# Editing a minibinder against a bacterial peptidyl-prolyl cis-trans isomerase

An arginine stands beside a cluster of hydrophobic side chains on the target, a bacterial peptidyl-prolyl cis-trans isomerase. A 66-residue helical minibinder covers this site and the loops nearby. All structures and binding effects described here are computed, so experiments could tell a different story.

Target sequence: MVIIEMENGGVMKAELYPETAPKTVENFIKLVKEGFYDGLIFHRVIPGFMIQGGCPEGTGMGGPGYSIFGEFEQNGFPNPVKHTRGVLSMARAMDPDSAGSQFFIMHEAAPHLDGSYAAFGKVVEGMEVVDQIASQPTDRNDRPKEEQKIRRITIE

Starting binder: QEEEDEEEALEEAREVFKQAVEDDDALSAGHYLYKKAEESGSRKAILALEIFMRLHEEAEEEFKEQ

A model of the two together, with the target as the first chain:
Amino acid sequence: MVIIEMENGGVMKAELYPETAPKTVENFIKLVKEGFYDGLIFHRVIPGFMIQGGCPEGTGMGGPGYSIFGEFEQNGFPNPVKHTRGVLSMARAMDPDSAGSQFFIMHEAAPHLDGSYAAFGKVVEGMEVVDQIASQPTDRNDRPKEEQKIRRITIE
Amino acid sequence: QEEEDEEEALEEAREVFKQAVEDDDALSAGHYLYKKAEESGSRKAILALEIFMRLHEEAEEEFKEQ
Repeated sequence: MVIIEMENGGVMKAELYPETAPKTVENFIKLVKEGFYDGLIFHRVIPGFMIQGGCPEGTGMGGPGYSIFGEFEQNGFPNPVKHTRGVLSMARAMDPDSAGSQFFIMHEAAPHLDGSYAAFGKVVEGMEVVDQIASQPTDRNDRPKEEQKIRRITIE
Repeated sequence: QEEEDEEEALEEAREVFKQAVEDDDALSAGHYLYKKAEESGSRKAILALEIFMRLHEEAEEEFKEQ
């Protein structure tokens, strides 16, 4: 279980699925324990879709300096988790093995992502915080006008 | 008429996919097509999304062949 605390006091709790996406969860937990996500933002927010964060530069272009294997069906790895409301999944480039640190949390279900992205967990408490972030005014690049900053992520 | 819709869906899917490759951003491109299909319910829009998803999968397979 991970606890995502926002700088403004909002708290989200997410369950992780190490049996479903073992390398993805291992990497996420490693980054959490290192404090990698502390102070990072949700830099891309699309209401009705998802909120995306975990970029060390806050631009969507950065990562931890390495990539992990893409644990999803279209990459030859069974992952039956559907992208329903609250699911955590890894952002990536066109290369299926390009995920690093960036992740997104589903605001609403997006079944067209199923089998194409490594879903690895789900919000079990605090979806109203996800809804708050998703509703923030954004610029033309979907970046919140007021920073949605992660104070810290901890393991429970 | 089905053939015209299929050709238009193919053309749209290829154009959207080409842009997704150039931008390195399949997530936004897929969402765009998904929302069109969901809001309209049209056969053409649904097919465009399906073709895009196939193109995306095929591109992933090419990386694995290297």

At the outset, binder Asp25 forms a salt bridge with that arginine, Arg44. The binder's second helix lies against the hydrophobic cluster, while its third runs past target Gln74, Arg92 and Met94. Every edit is made in the binder, and each variant is compared with the reference, meaning the best design so far.

1. Tyrosine in place of Leu49, in helix 3, brings a decline in predicted affinity. The ring still meets target His112, but binder Met53 loses its contact there, and hydrogen bonds to target Arg92 and Met94 disappear. The added bulk may shift the binder's seating. Leu49 stays.

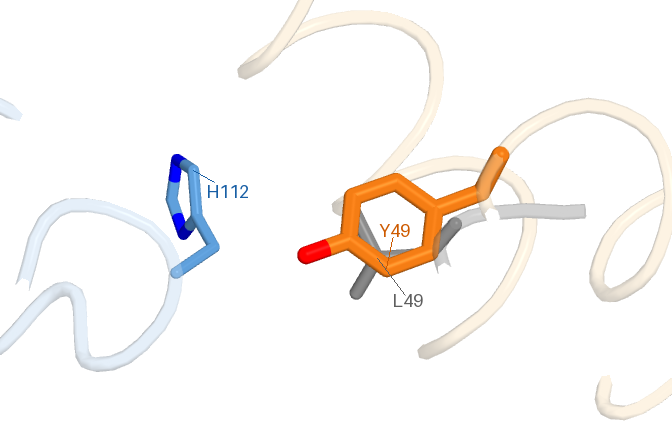
Tyrosine (orange, new) in place of Leu49 (gray, old), beside target His112 (blue). Each close-up shows one of several predicted models, with close polar atoms joined by dashes; the text follows the consensus of the predictions, so the two can differ.

2. With isoleucine in place of Leu27, in helix 2, the binder is predicted to match the reference. Isoleucine keeps target Phe49, Phe104 and Tyr117 as partners, giving up Leu113 and a backbone hydrogen bond to Tyr117. The cluster seems to tolerate another hydrophobic shape, but the edit is not kept.

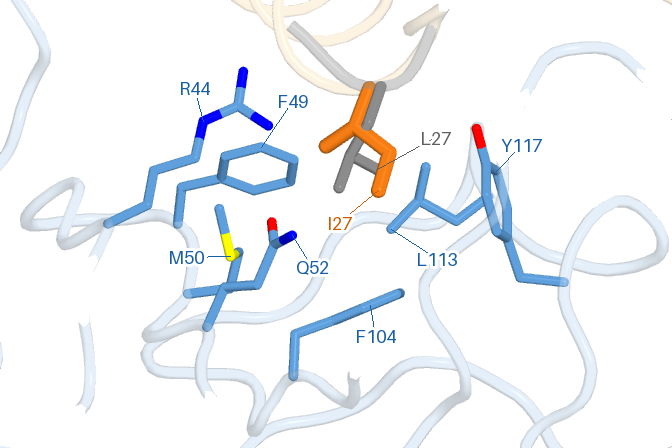
Isoleucine in place of Leu27, among target Phe49, Phe104, Leu113 and Tyr117.

3. For glycine in place of Ser28, in helix 2, modelled binding strength is higher than for the reference. The serine's hydrogen bond to target Arg44 goes, as does one from binder Asp24 to the target Met94 backbone. These losses do not explain the gain. Gly28 is carried forward.

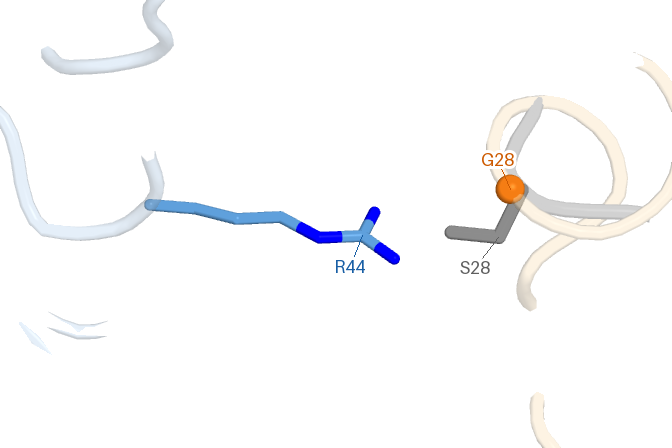
Glycine in place of Ser28, near target Arg44.

4. Following leucine in place of Ala26, phenylalanine in place of Leu27 and tyrosine in place of Phe63, the complex shows impaired predicted binding. Phe27 adds target Met50 to its partners, but Tyr63 loses target Met94 and Pro96, and binder Phe17 also leaves Met94. No single edit can be blamed, and all are dropped.

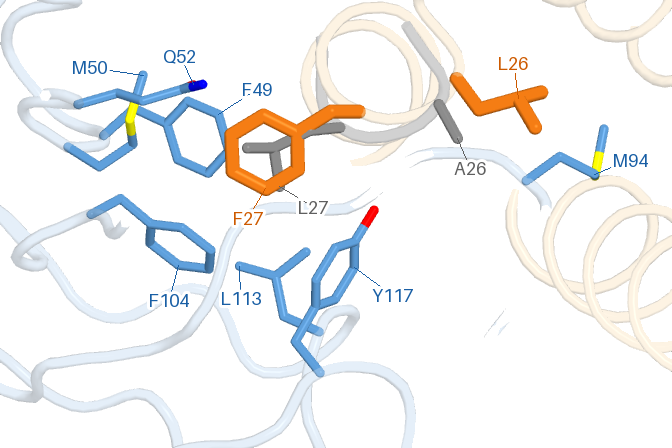
Phenylalanine in place of Leu27 and leucine in place of Ala26, with target Phe49, Met50, Met94 and Phe104.

5. Given glutamate in place of Ala26, in helix 2, the binder is expected to bind less readily. Either residue rests against target Met94, though binder Asp24 now loses target Ala93. A carboxylate is probably costly beside a nonpolar methionine. Ala26 stays.

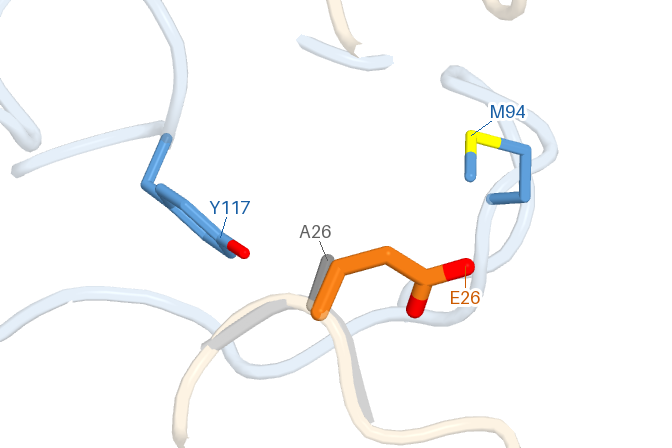
Glutamate in place of Ala26, near target Met94 and Tyr117.

6. Phenylalanine in place of Ala26, together with glutamine in place of Tyr34, lowers predicted affinity. Position 26 still touches target Met94, while position 34 keeps target His112 but loses Pro111. Aromatic rings stack well on proline, so that loss may matter, although the two edits cannot be separated. Neither is kept.

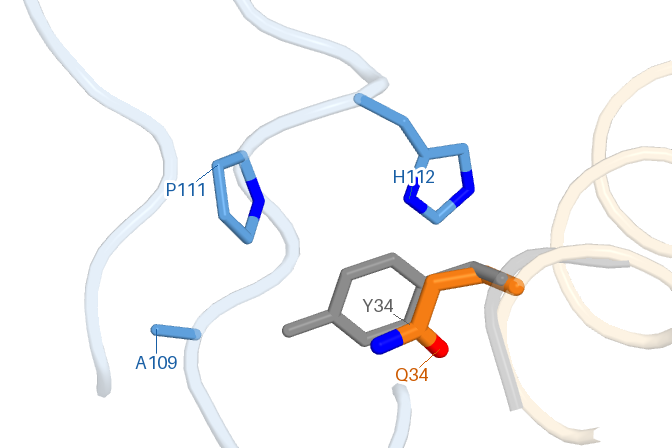
Glutamine in place of Tyr34, near target Pro111 and His112.

7. With leucine in place of Gly28, the binder roughly equals the reference in the model. Leucine only grazes target Arg44, Ile46 and Asp142. Because a larger residue does as well, glycine's earlier advantage probably did not come from its small size. Gly28 remains.

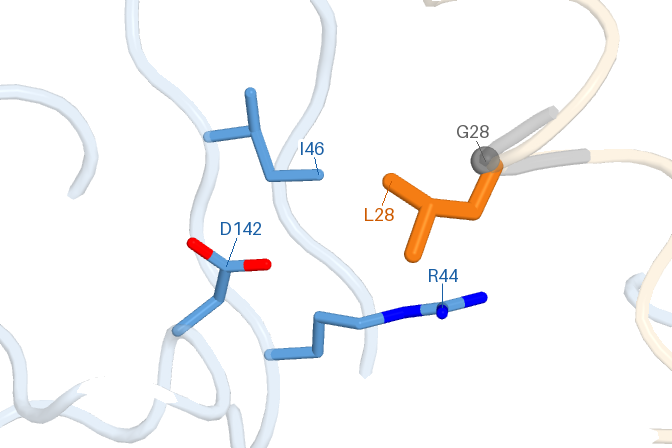
Leucine in place of Gly28, near target Arg44, Ile46 and Asp142.

8. For serine in place of Glu60, in helix 3, computed binding strength rises. A salt bridge to target Arg92 and a hydrogen bond to target Gln74 give way to a hydrogen bond with the target Met94 backbone. A short polar side chain may fit this loop more closely than a long charged one. Ser60 joins the reference.

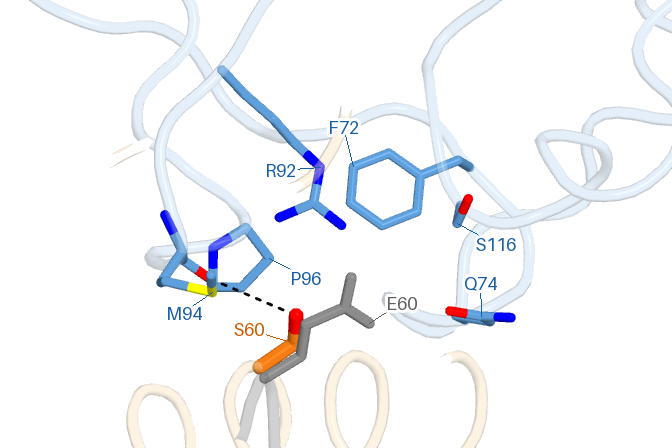
Serine in place of Glu60, with target Gln74, Arg92, Met94 and Pro96.

9. Following glutamate in place of Leu27, predicted binding is severely impaired. Glutamate forms a salt bridge with target Arg44 and a hydrogen bond with Tyr117, but abandons Phe104 and Leu113. The polar bonds apparently cannot repay the lost packing and the cost of stripping water from a charge. Leu27 stays.

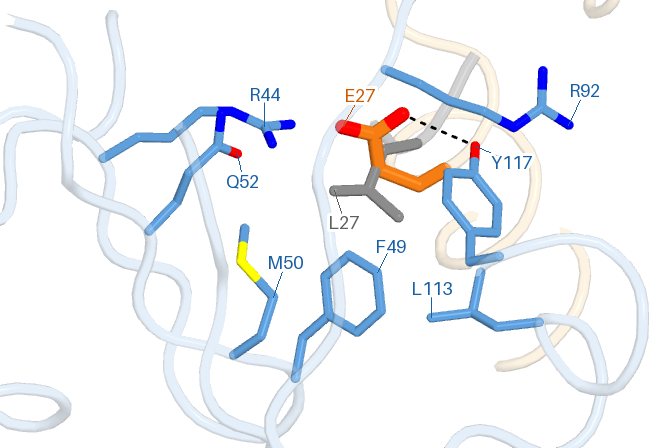
Glutamate in place of Leu27, with target Arg44, Phe49, Leu113 and Tyr117.

10. Carrying aspartate in place of Val21, leucine in place of Asp25 and lysine in place of His31, the binder is expected to bind far less readily. Previously, Val21 brushed target Met94, Asp25 paired with target Arg44, and His31 lay on target Ile46 and Phe49. The variant cannot be placed reliably on the target, so its contacts are unknown. It is set aside.

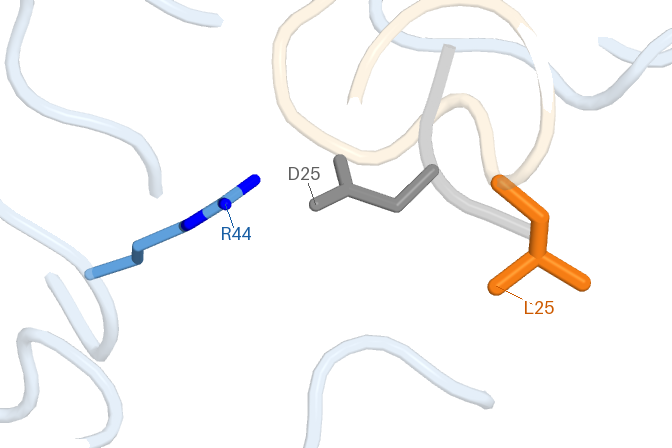
Leucine in place of Asp25, near target Arg44, with the variant laid onto the earlier design's pose.

11. Phenylalanine in place of Leu27, tryptophan in place of His31 and arginine in place of Glu57 together improve predicted affinity. Phe27 retains leucine's partners and adds target Met50, while Trp31 covers target Gly48 as well as Ile46 and Phe49. Position 57 stays against target Gln74. Broader hydrophobic coverage is a plausible cause, but the credit belongs to the set, and all three are adopted.

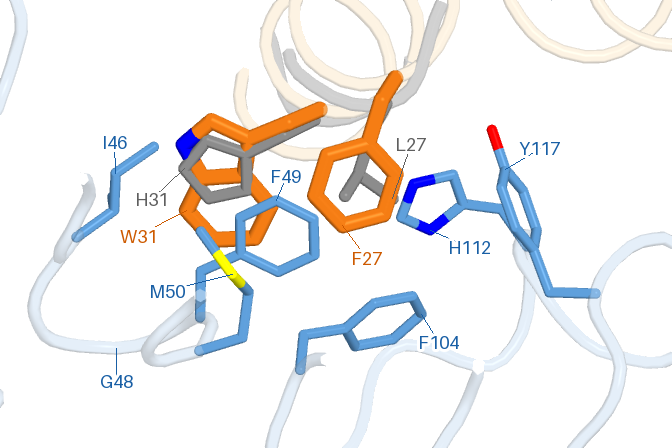
Phenylalanine in place of Leu27 and tryptophan in place of His31, with target Ile46, Gly48, Phe49 and Met50.

12. With arginine in place of Glu61 and alanine in place of Phe63, the binder is predicted to outperform the reference. Position 61 has no lasting target contact either way, and Ala63 keeps target Met94 and Asp95 while releasing Pro96. Binder Ser60 gains a hydrogen bond to target Arg92, and binder Lys64 settles against target Asp97, suggesting that the end of helix 3 reseats. Both edits are kept.

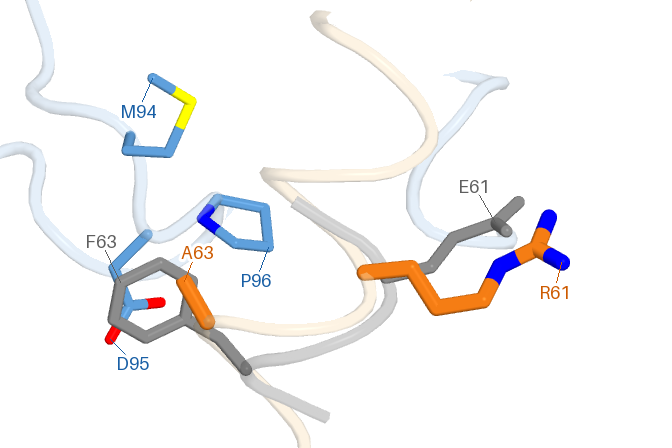
Alanine in place of Phe63 and arginine in place of Glu61, with target Met94, Asp95 and Pro96.

13. For glutamate in place of Lys64, modelled binding strength falls below the reference. Lysine offers a salt bridge to target Asp97 and a hydrogen bond to target Asn75. Glutamate loses both and sets a negative charge near Asp97, where repulsion is likely. Lys64 stays.

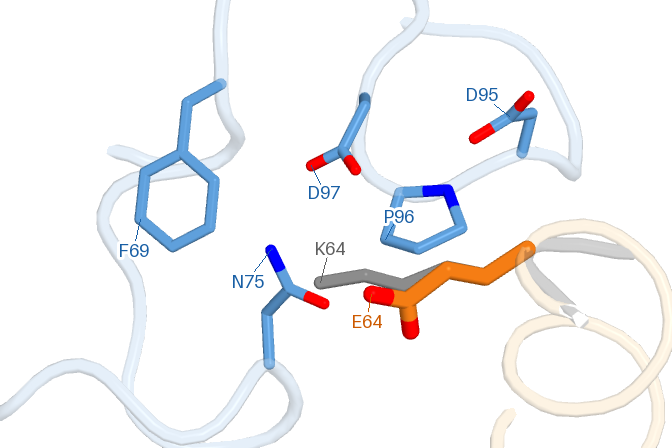
Glutamate in place of Lys64, near target Asn75, Pro96 and Asp97.

14. Following leucine in place of Trp31, the complex shows weaker computed binding. Leucine reaches target Ile46 and Phe49 but misses Gly48. This patch may prefer a flat ring to a branched side chain. Trp31 is retained.

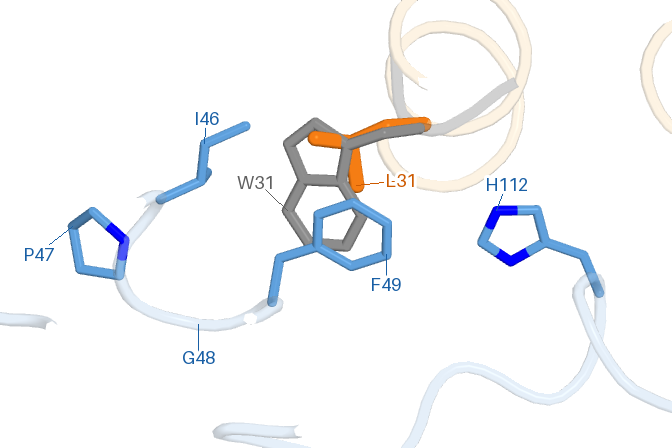
Leucine in place of Trp31, beside target Ile46, Gly48 and Phe49.

15. Given phenylalanine in place of both Trp31 and His56, and glycine in place of Ala59, the binder is expected to bind much as before. Phe31 preserves tryptophan's partners, Phe56 adds target Arg92 and Tyr117, and Gly59 nearly loses target Met94. Gains and losses may cancel, or each may be small. The reference is unchanged.

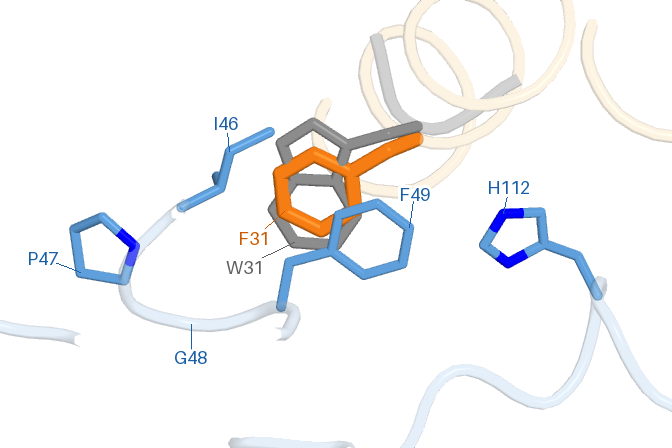
Phenylalanine in place of Trp31, beside target Ile46, Gly48 and Phe49.

16. Glutamate in place of Phe27 brings a decline in predicted affinity. The salt bridge to target Arg44 appears again, while packing against target Met50, Phe104 and Leu113 is lost. As in variant 9, filling the cluster seems worth more than pairing with the arginine. Phe27 stays.

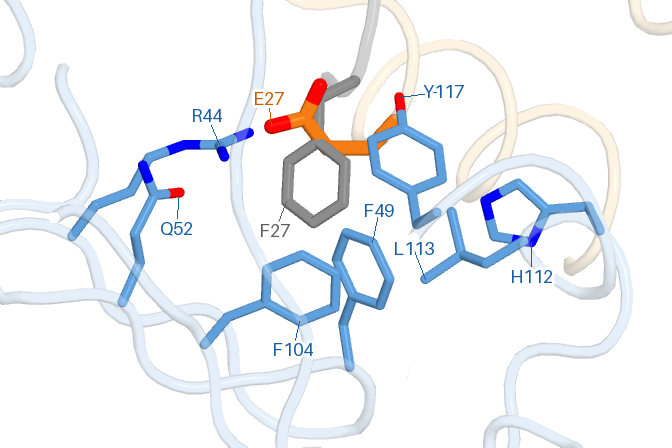
Glutamate in place of Phe27, with target Arg44, Phe49, Phe104 and Leu113.

17. With tyrosine in place of Trp31, the binder is predicted to match the reference. Like leucine, tyrosine touches target Ile46 and Phe49 without Gly48. Leucine's decline therefore seems to reflect the missing ring more than the missing Gly48 contact. Trp31 remains.

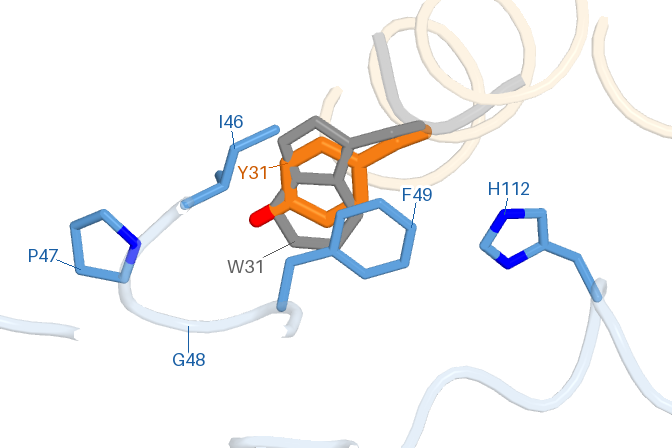
Tyrosine in place of Trp31, beside target Ile46, Gly48 and Phe49.

18. For isoleucine in place of Ala26, computed binding strength is about level with the reference. Isoleucine presses on target Met94, which alanine only skims in this reference, while binder His56 trades Met94 for target Arg92 and Tyr117. The position appears to accept this nonpolar bulk without benefit, and Ala26 stays.

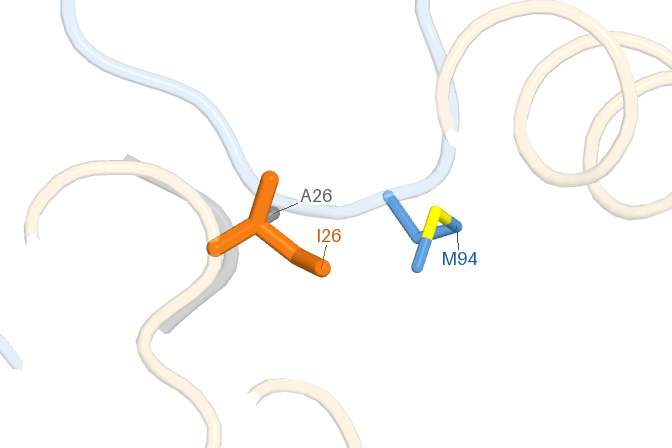
Isoleucine in place of Ala26, beside target Met94.

19. Following proline in place of Arg57, predicted binding is greatly impaired. Contact with target Gln74 vanishes, binder Ala59 and Ala63 leave target Met94, and binder Ser60 loses its bond to target Arg92. Proline lacks the backbone hydrogen that a helix relies on, so it probably distorts this stretch of helix 3. Arg57 stays.

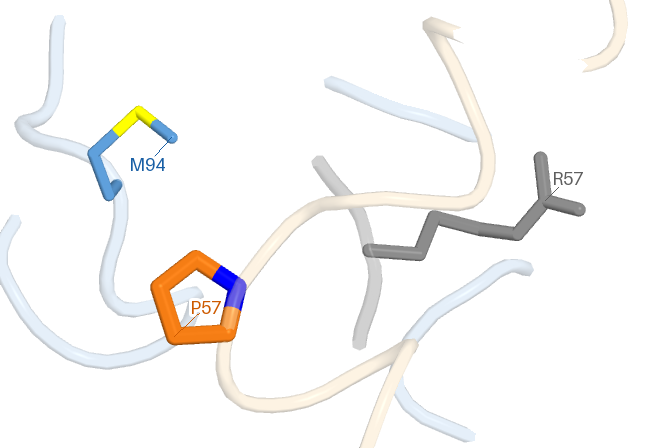
Proline in place of Arg57, with target Met94 and the old binder laid onto the new pose.

The best design is variant 12, which is predicted to bind far better than the start. It carries Phe27, Gly28, Trp31, Arg57, Ser60, Arg61 and Ala63.

Final binder: QEEEDEEEALEEAREVFKQAVEDDDAFGAGWYLYKKAEESGSRKAILALEIFMRLHREASREAKEQ

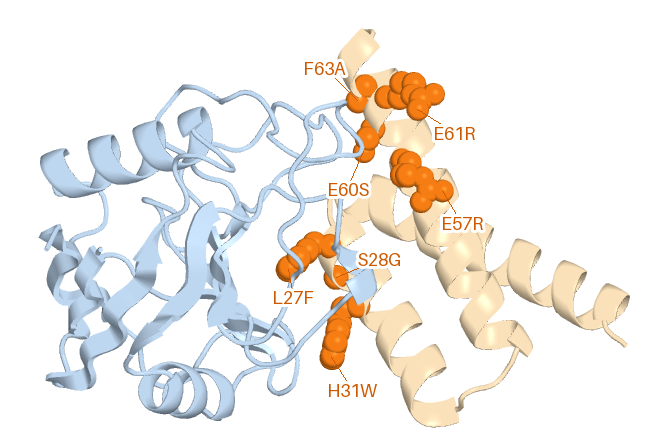
The final complex, with the target pale blue, the binder pale orange and the side chains that differ from the start as orange spheres.

Against this target, the predictions favor a hydrophobic side chain at binder position 27, seated among target Phe49, Phe104 and Tyr117, and an aromatic ring at position 31, over target Ile46 and Phe49. On helix 3, they favor a short hydrogen-bonding residue at 60 for the target's Met94 loop, a positive charge at 64 for target Asp97, and leucine over tyrosine at 49. Binder Asp25 and Tyr34 look worth preserving for their contacts with target Arg44 and Pro111, respectively, though neither is tested alone. Positions 26 and 28 allow some range in size. The predictions disfavor glutamate at 26, 27 or 64, even where it gains a salt bridge, and proline at 57, within the helix that follows the target's loops.